Editing a minibinder against UDP-3-O-acyl-N-acetylglucosamine deacetylase

The target was bacterial UDP-3-O-acyl-N-acetylglucosamine deacetylase.

Target sequence: MNNFQRTLKRSVSFSGVGVHSGNLISVEIRPAAANTGIVFQRTDLPNKPYIKANAEAVFDTSLATRIGSPQAYISTIEHLMAAFFGFGIDNAIVAVNNSEMPILDGSSAPFLVLLNEAGIEELKEFRKILIVEKTIEVVDEKNPTRFIRIEPSKKPLISYVIDFGGVAAIGRQSVTMDYTAKAFCESFSFARTFGLKEEIEFLFSRGLAKGGSMENAILVSRTEGVLNAHGLRHELEFVQHKVLDCIGDLHLMGMPLLGHVIAHKAGHDLHNKLARAILENVSARTIRVPSVREANRLKSLLTFPKSLEEVQVSLSGLAVG

Starting binder sequence: MKFIFLLINKKGQFGFLILDEKKITKKEIKEVYKDAKKQGFYVITLLKSGSKFKYINLEEFLK

Predicted structure:
């Protein structure tokens, strides 16, 4: 087994609706050289500026993760970033002709399909890992029940709690996932974003969420429950989506993470604050290329699918005409 | 043109199908879609035209 950085084998282009603008948005994802990282490009702006997708680039987390500056930004990158985690993609250029990513179905799953079609290319440069040596915690000072931390652990883990006690259809949910690309792709990548009907109606009245629909989100009414005709994809879909968002937001650190992430009522704001805190606290973590022995011991953290066939299930019983 | 169906079951497990218009009719594509939904799968549809993809609602697209 090797621990080489990855990129796409070939470019892939796609289009979809932006959740906030309602506009049709075109995207091209391109291969990139080792040590490029993930870089977005605003092709609709003068000089087509580049925006590096790292934790320090995040400047607004109120509705989605937004990177760049007020003059040149891209919003709603987290689902694609989670898909990059799922294929272990370290390097890519994402060319977008608008200020937001298309939302697609509101999960990472269609992005995984697109990356699968592009194929995976290994590069001749080793991947670094980040090892947490001491606990790092971020607490929302205004609401201390909201927190996120990472603890040292020999096994990569993420534990996530949400609590929407005032919304019976969501309630309190919790889950623990092996923090690996395989576990993400198999069990979390399908989880859709969600919103309260009343809040979405408010955003729409303000000229926001114009592309929001039951085609790209789970719509929840406080009184009627889940409004989508086919219901949920999984009974834990709500907390699974929060894990998906967390994985996407933490992939802005650009490397696999060895530790146990523990989140309680967190969100994009706390995900980013944790990412920044981990990177800044050099005494609490180690960044290095793993040795051969270490890479073998950490096989689950460092093994990534090369295609969706490695993580899909049998379709026996489906009639094909 | 190709249709890519990402099928998701109630356990959150997934599989995918690629349906090539050169090998299967639009009527047959619609029947595969309907059968998958009848069996309880959620179906995400992407159109592939060369190297370009589009996320679509198949029922609206085939009207």
């Amino acid at each position: 087994m090797n621990n080489f950085q990855r990129t796409l084998k070939r470019s892939v282009s796609f289009s979809g609706v932006g959740v906030h603008s309602g506009n049709l948005i075109s995207v091209e994802i391109r291969p990139a050289a080792a040590n490029t990282g993930i870089v977005f490009q605003r092709t609709d702006l003068p000089n087509k500026p580049y925006i590096k997708a790292n934790a320090e680039a995040v400047f607004d987390t109120s509705l989605a993760t937004r990177i760049g500056s007020p003059q040149a930004y891209i919003s709603t990158i987290e689902h694609l970033m989670a898909a990059f985690f799922g294929f272990g993609i370290d390097n890519a250029i994402v060319a977008v002709n608008n200020s937001e990513m298309p939302i697609l179905d509101g999960s990472s799953a269609p992005f995984l399909v697109l990356l699968n079609e592009a194929g995976i290319e290994e590069l001749k440069e080793f991947r670094k890992i980040l090892i947490v040596e001491k606990t790092i915690e971020v607490v929302d000072e205004k609401n201390p029940t909201r927190f996120i931390r990472i603890e040292p652990s020999k096994k990569p883990l993420i534990s996530y709690v949400i609590d929407f006690g005032g919304v019976a259809a969501i309630g309190r949910q919790s889950v623990t996932m092996d923090y690996t690309a395989k576990a993400f792709c198999e069990s979390f990548s399908f989880a859709r974003t969600f919103g309260l009907k009343e809040e979405i109606e408010f955003l729409f009245s303000r000229g926001l969420a114009k592309g929001g629909s039951m085609e790209n989100a789970i719509l929840v009414s406080r009184t009627e429950g889940v409004l989508n005709a086919h219901g949920l994809r999984h009974e834990l879909e709500f907390v699974q989506h929060k894990v998906l968002d967390c994985i996407g937001d933490l992939h802005l650190m650009g490397m696999p993470l060895l530790g146990h992430v523990i989140a309680h009522k967190a969100g994009h704001d706390l995900h980013n604050k944790l990412a920044r805190a981990i990177l800044e606290n050099v005494s609490a973590r180690t960044i290095r290329v793993p040795s051969v022995r270490e890479a073998n011991r950490l096989k689950s953290l460092l093994t990534f699918p090369k295609s969706l066939e490695e993580v899909q299930v049998s379709l026996s019983g489906l009639a094909v005409g | 043109m190709k249709f890519i169906f990402l099928l998701i079951n109630k356990k959150g497990q997934f599989g995918f199908l690629i349906l090539d218009e050169k090998k299967i009719t639009k009527k047959e594509i619609k029947e595969v879609y309907k059968d998958a939904k009848k069996q309880g799968f959620y179906v995400i549809t992407l159109l592939k035209s060369g190297s370009k993809f589009k996320y679509i609602n198949l029922e609206e697209f085939l009207k």

Nothing was measured in a laboratory, so every structure and outcome below is a computed prediction.

The first mutant put Leu7Gln into the binder's first strand, and the modelled interface held level. Leu7 had rested against target Leu315, whereas the polar glutamine found no lasting partner. Binder Leu17 and Gln39 also lost their packing with target Leu315 and Leu318, respectively. These hydrophobic contacts apparently counted for little. The starting design remained the parent, meaning the best design so far and the basis for the next mutant.

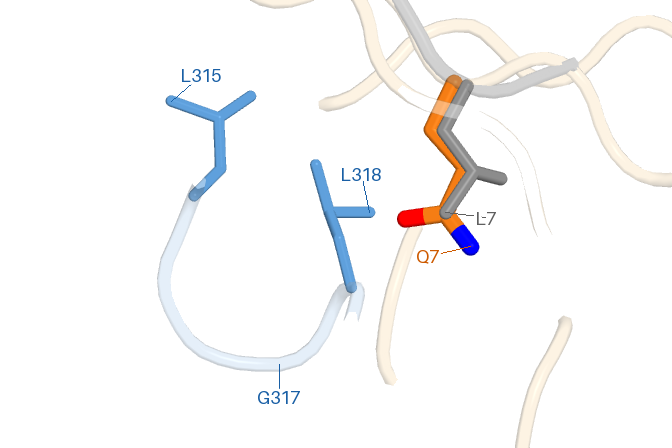
Leu7Gln near target Leu315, Gly317 and Leu318, with the old side chain gray, the new one orange and target residues blue. In every panel, a dashed line is a polar contact in that particular model; the text goes by what most predictions agree on, which may be fewer bonds.

Phe14Arg/Ala36Arg/Leu46Phe/Tyr55Leu brought a large predicted loss and was dropped. In the parent, binder Phe14 lay against target Leu308, Val311 and Gln312, Ala36 against target Leu318, Leu46 against target Val113, and Tyr55 against target Leu104 and Asp105. The mutant could not be placed reliably on the target. Putting charged arginines into largely hydrophobic contacts may have been costly, but no single edit could be blamed.

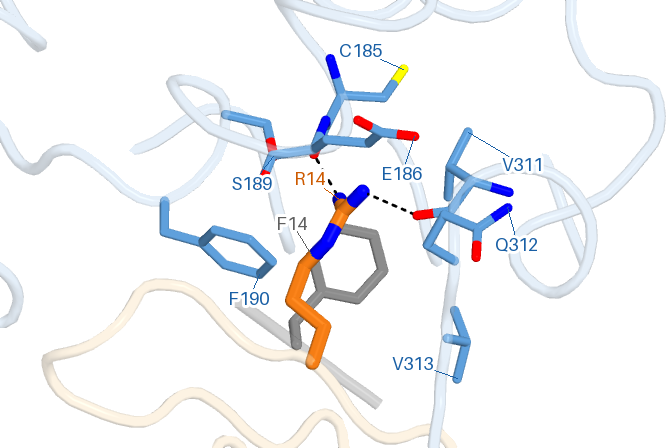
Phe14Arg with target residues including Phe190, Val311, Gln312 and Val313.

With Gln39Lys/Lys52Thr/Phe53His/Tyr55His, the modelled interaction got weaker, and the parent stayed. In the binder's first helix, Lys39 lost the glutamine's hydrogen bond to the backbone of target Gly317. In the fourth strand, position 52 only grazed the target before and after. His53 kept the backbone pairing with target Ser13 and Ser15 but gave up packing with target Val12 and Glu117. His55 retained target Leu104 while losing Asp105 and a hydrogen bond to the Glu215 backbone. The smaller rings covered less of the target, although their effect could not be separated from that of the other edits.

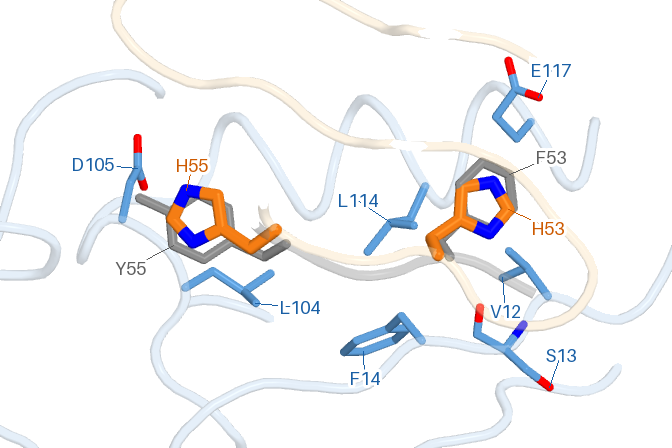
Phe53His and Tyr55His with target Val12, Ser13, Phe14, Leu104, Asp105, Leu114 and Glu117.

Asn57Asp made the modelled interface deteriorate sharply and was discarded. Asn57, in the loop after the binder's fourth strand, had formed a hydrogen bond with target Glu215, and the mutant had no dependable binding position. Aspartate has nearly the same shape as asparagine but replaces a hydrogen bond donor with a negative charge, which probably repelled the glutamate.

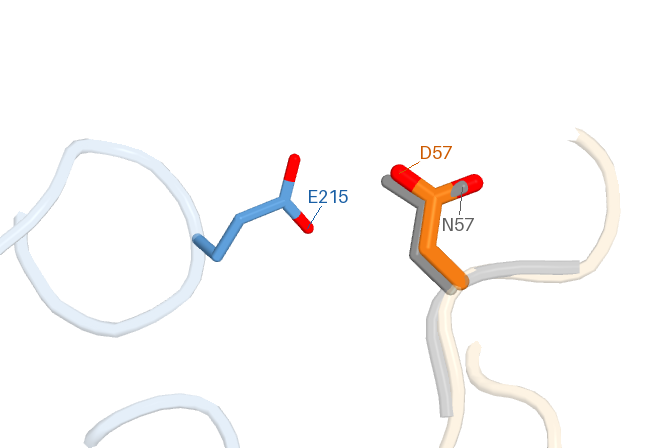
Asn57Asp beside target Glu215, with the mutant laid onto the parent's pose.

For Ile8Thr, in the first strand, the predicted loss was large, and the parent was kept. Ile8 had nestled against target Phe190 and Arg233, but with threonine the arrangement of the complex became uncertain. Threonine is branched like isoleucine yet smaller and polar, which suggested that this site needed nonpolar bulk.

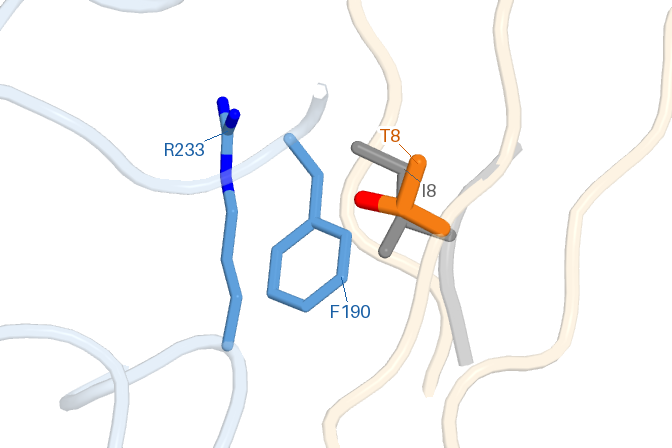
Ile8Thr beside target Phe190 and Arg233, with the mutant laid onto the parent's pose.

Ile44Arg, in the third strand, left the modelled interaction far weaker and was rejected. Ile44 had touched target Asp105, Pro110 and Arg233, and no trustworthy placement emerged for the mutant. An arginine could in principle pair with the aspartate, but its length and the like charge of target Arg233 may have outweighed that.

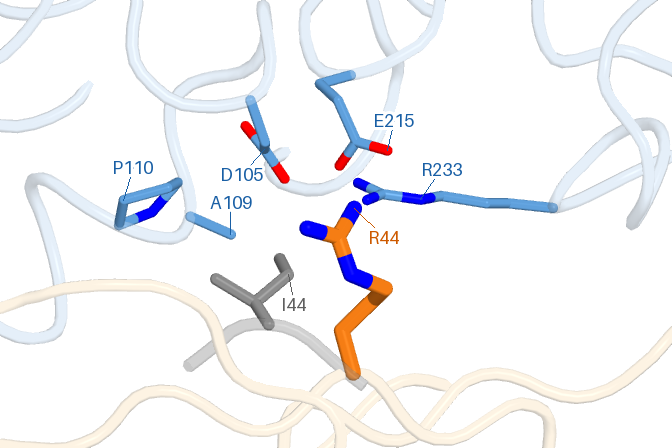
Ile44Arg among target Asp105, Ala109, Pro110, Glu215 and Arg233.

Tyr42Phe, also in the third strand, improved the modelled interface, and this mutant became the parent. Tyr42 had lain against target His230, Leu232 and Arg233 while hydrogen bonding to the backbone of that loop. Phenylalanine gave up the hydrogen bonds, kept the packing and added target Gly231. Elsewhere, binder Leu7 gained target Leu318, while binder Leu17 and Ile44 lost target Leu315 and Arg233, respectively. Perhaps the ring settled better without a hydroxyl, whose bonds must repay the cost of shedding water.

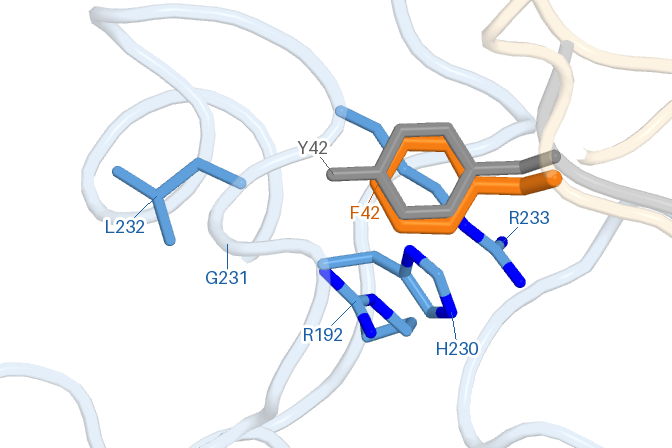
Tyr42Phe with target Arg192, His230, Gly231, Leu232 and Arg233.

Phe53Ser caused a steep predicted loss and was not carried forward. Serine preserved the fourth strand's backbone hydrogen bonds to target Ser13 and Ser15, but the ring's packing against target Val12, Phe14, Leu114 and Glu117 vanished. Strand pairing alone seemed insufficient without a side chain large enough to fill the space between the target's strand and helix.

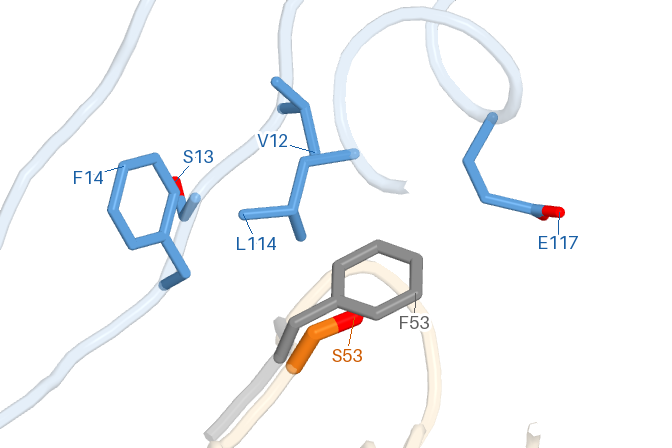
Phe53Ser with target Val12, Ser13, Phe14, Leu114 and Glu117.

After Asp35Tyr, in the first helix, the modelled interaction was about as strong as before, so the parent stood. Asp35 only brushed target Leu318 in this parent. Tyrosine leaned on that leucine and hydrogen bonded to the backbone of target Gly317. As with Leu7Gln, contacts with this end of the target chain appeared to matter little.

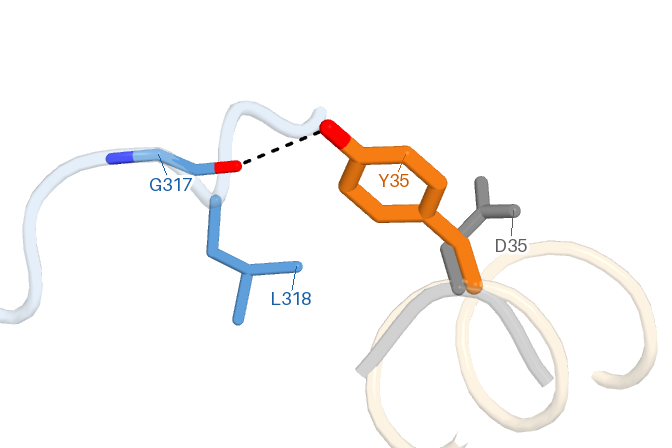
Asp35Tyr beside target Gly317 and Leu318.

Lys10His gave a predicted gain and joined Tyr42Phe in the parent. From the loop between the binder's first two strands, Lys10 had hydrogen bonded to the backbones of target His230 and Leu232. Histidine kept only the bond to Leu232, while binder Ser51 regained a backbone bond with target Ser13. Removing a positive charge near target Arg233 might have helped, but the contacts did not clearly explain the gain.

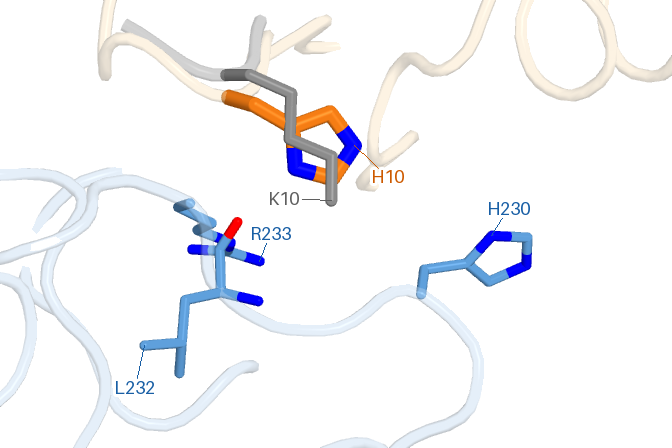
Lys10His beside target His230, Leu232 and Arg233.

With Phe14Gln/Ser51Asn/Phe53His/Tyr55His, the modelled interaction got stronger, and all four edits passed into the parent. In the binder's second strand, Phe14 had contacted target Cys185, Leu308, Val311 and Gln312 and paired with the Val313 backbone. Glutamine instead hydrogen bonded to target Ser189 and the Cys185 backbone, and lay against target Phe190 and Val313. Binder Asn51 kept the backbone bond to target Ser13. His53 kept its strand pairing, added a bond to the target's Ser13 backbone and traded target Val12 for Phe14, while His55 held target Leu104 but lost Asp105.

Both histidines had appeared in an earlier mutant that showed a predicted loss, so the new polar bonds of binder Gln14 were a plausible source of the gain. However, the parent and the accompanying edits differed, and Phe14Gln was never tried alone.

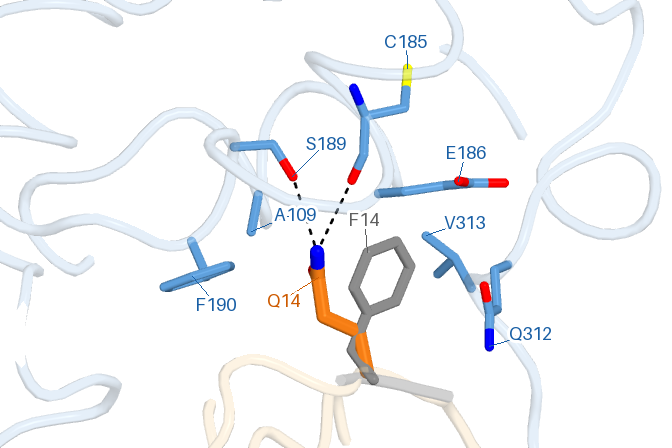
Phe14Gln with target residues including Cys185, Ser189, Phe190 and Val313.

Lys54Met, in the fourth strand, produced neither a predicted gain nor a loss and was left behind. Lys54 had lain against target Leu24, whereas methionine merely skimmed target Ser15. The more hydrophobic side chain found no new packing, and the leucine contact seemed dispensable.

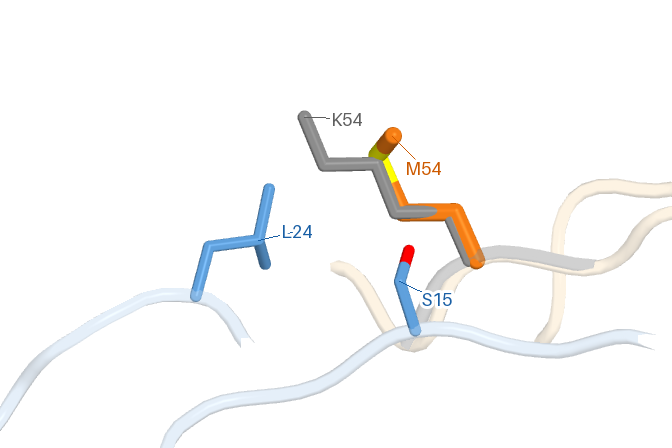
Lys54Met near target Ser15 and Leu24.

Gln39Lys, now on its own, left the modelled interface essentially unchanged and was not adopted. In this parent, Gln39 made only glancing contact with target Gly317, Leu318 and Ala319, and lysine made none that persisted. There was probably little to lose at this helix position.

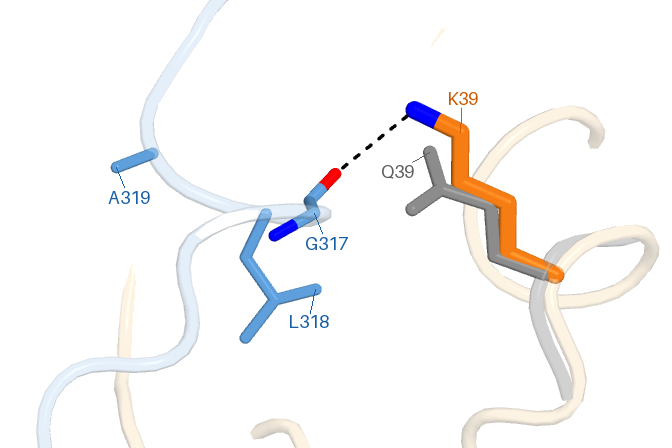
Gln39Lys near target Gly317, Leu318 and Ala319.

Leu46Phe, in the third strand, made no appreciable difference to the modelled interaction, and the parent was retained. Leucine had touched target Val113 and Leu114. Phenylalanine kept Leu114 and exchanged Val113 for target Leu104 and Pro110, while binder His53 gained a hydrogen bond to target Glu117. The patch seemed to accept either hydrophobic side chain, hinting that the large predicted loss in the second mutant came from its other edits.

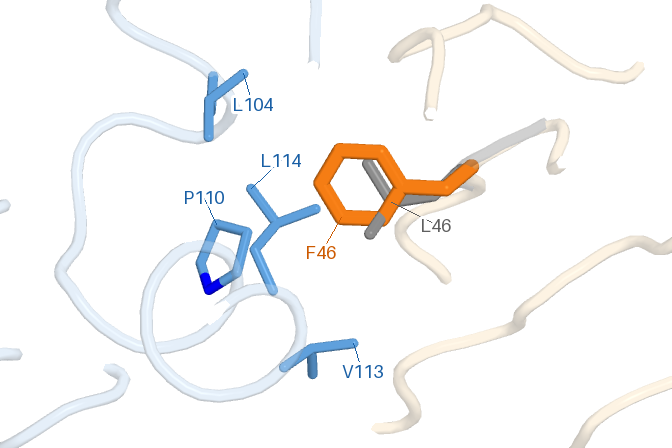
Leu46Phe among target Leu104, Pro110, Val113 and Leu114.

The best design overall carried Lys10His/Phe14Gln/Tyr42Phe/Ser51Asn/Phe53His/Tyr55His. Its interface was modelled with confidence, and the predicted gain over the start was large.

Final binder sequence: MKFIFLLINHKGQQGFLILDEKKITKKEIKEVYKDAKKQGFFVITLLKSGNKHKHINLEEFLK

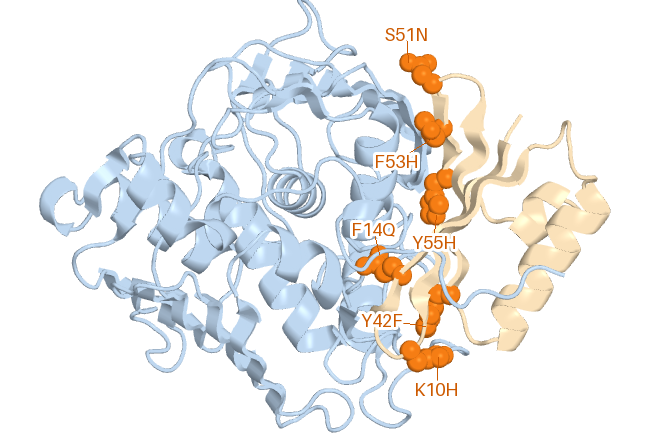
The whole final complex, with the target pale blue, the binder pale orange and side chains that differ from the start as orange spheres.

Against this target, the predictions favored an interface carried by the binder's strands and adjoining loops. They favored nonpolar side chains at binder positions 8 and 44, phenylalanine at 42 and histidine at 10 against the target loop around Leu232, and a neutral hydrogen bond donor at 57 facing target Glu215. Binder position 53 appeared to need a ring as well as backbone pairing, and 46 accepted leucine or phenylalanine. Glutamine at 14 was favored as part of a combination, while single edits at 7, 35, 39 and 54 changed little. The binder edits to avoid, by these predictions, were a small polar residue at 8 or 53, arginine at 44 and a negative charge at 57.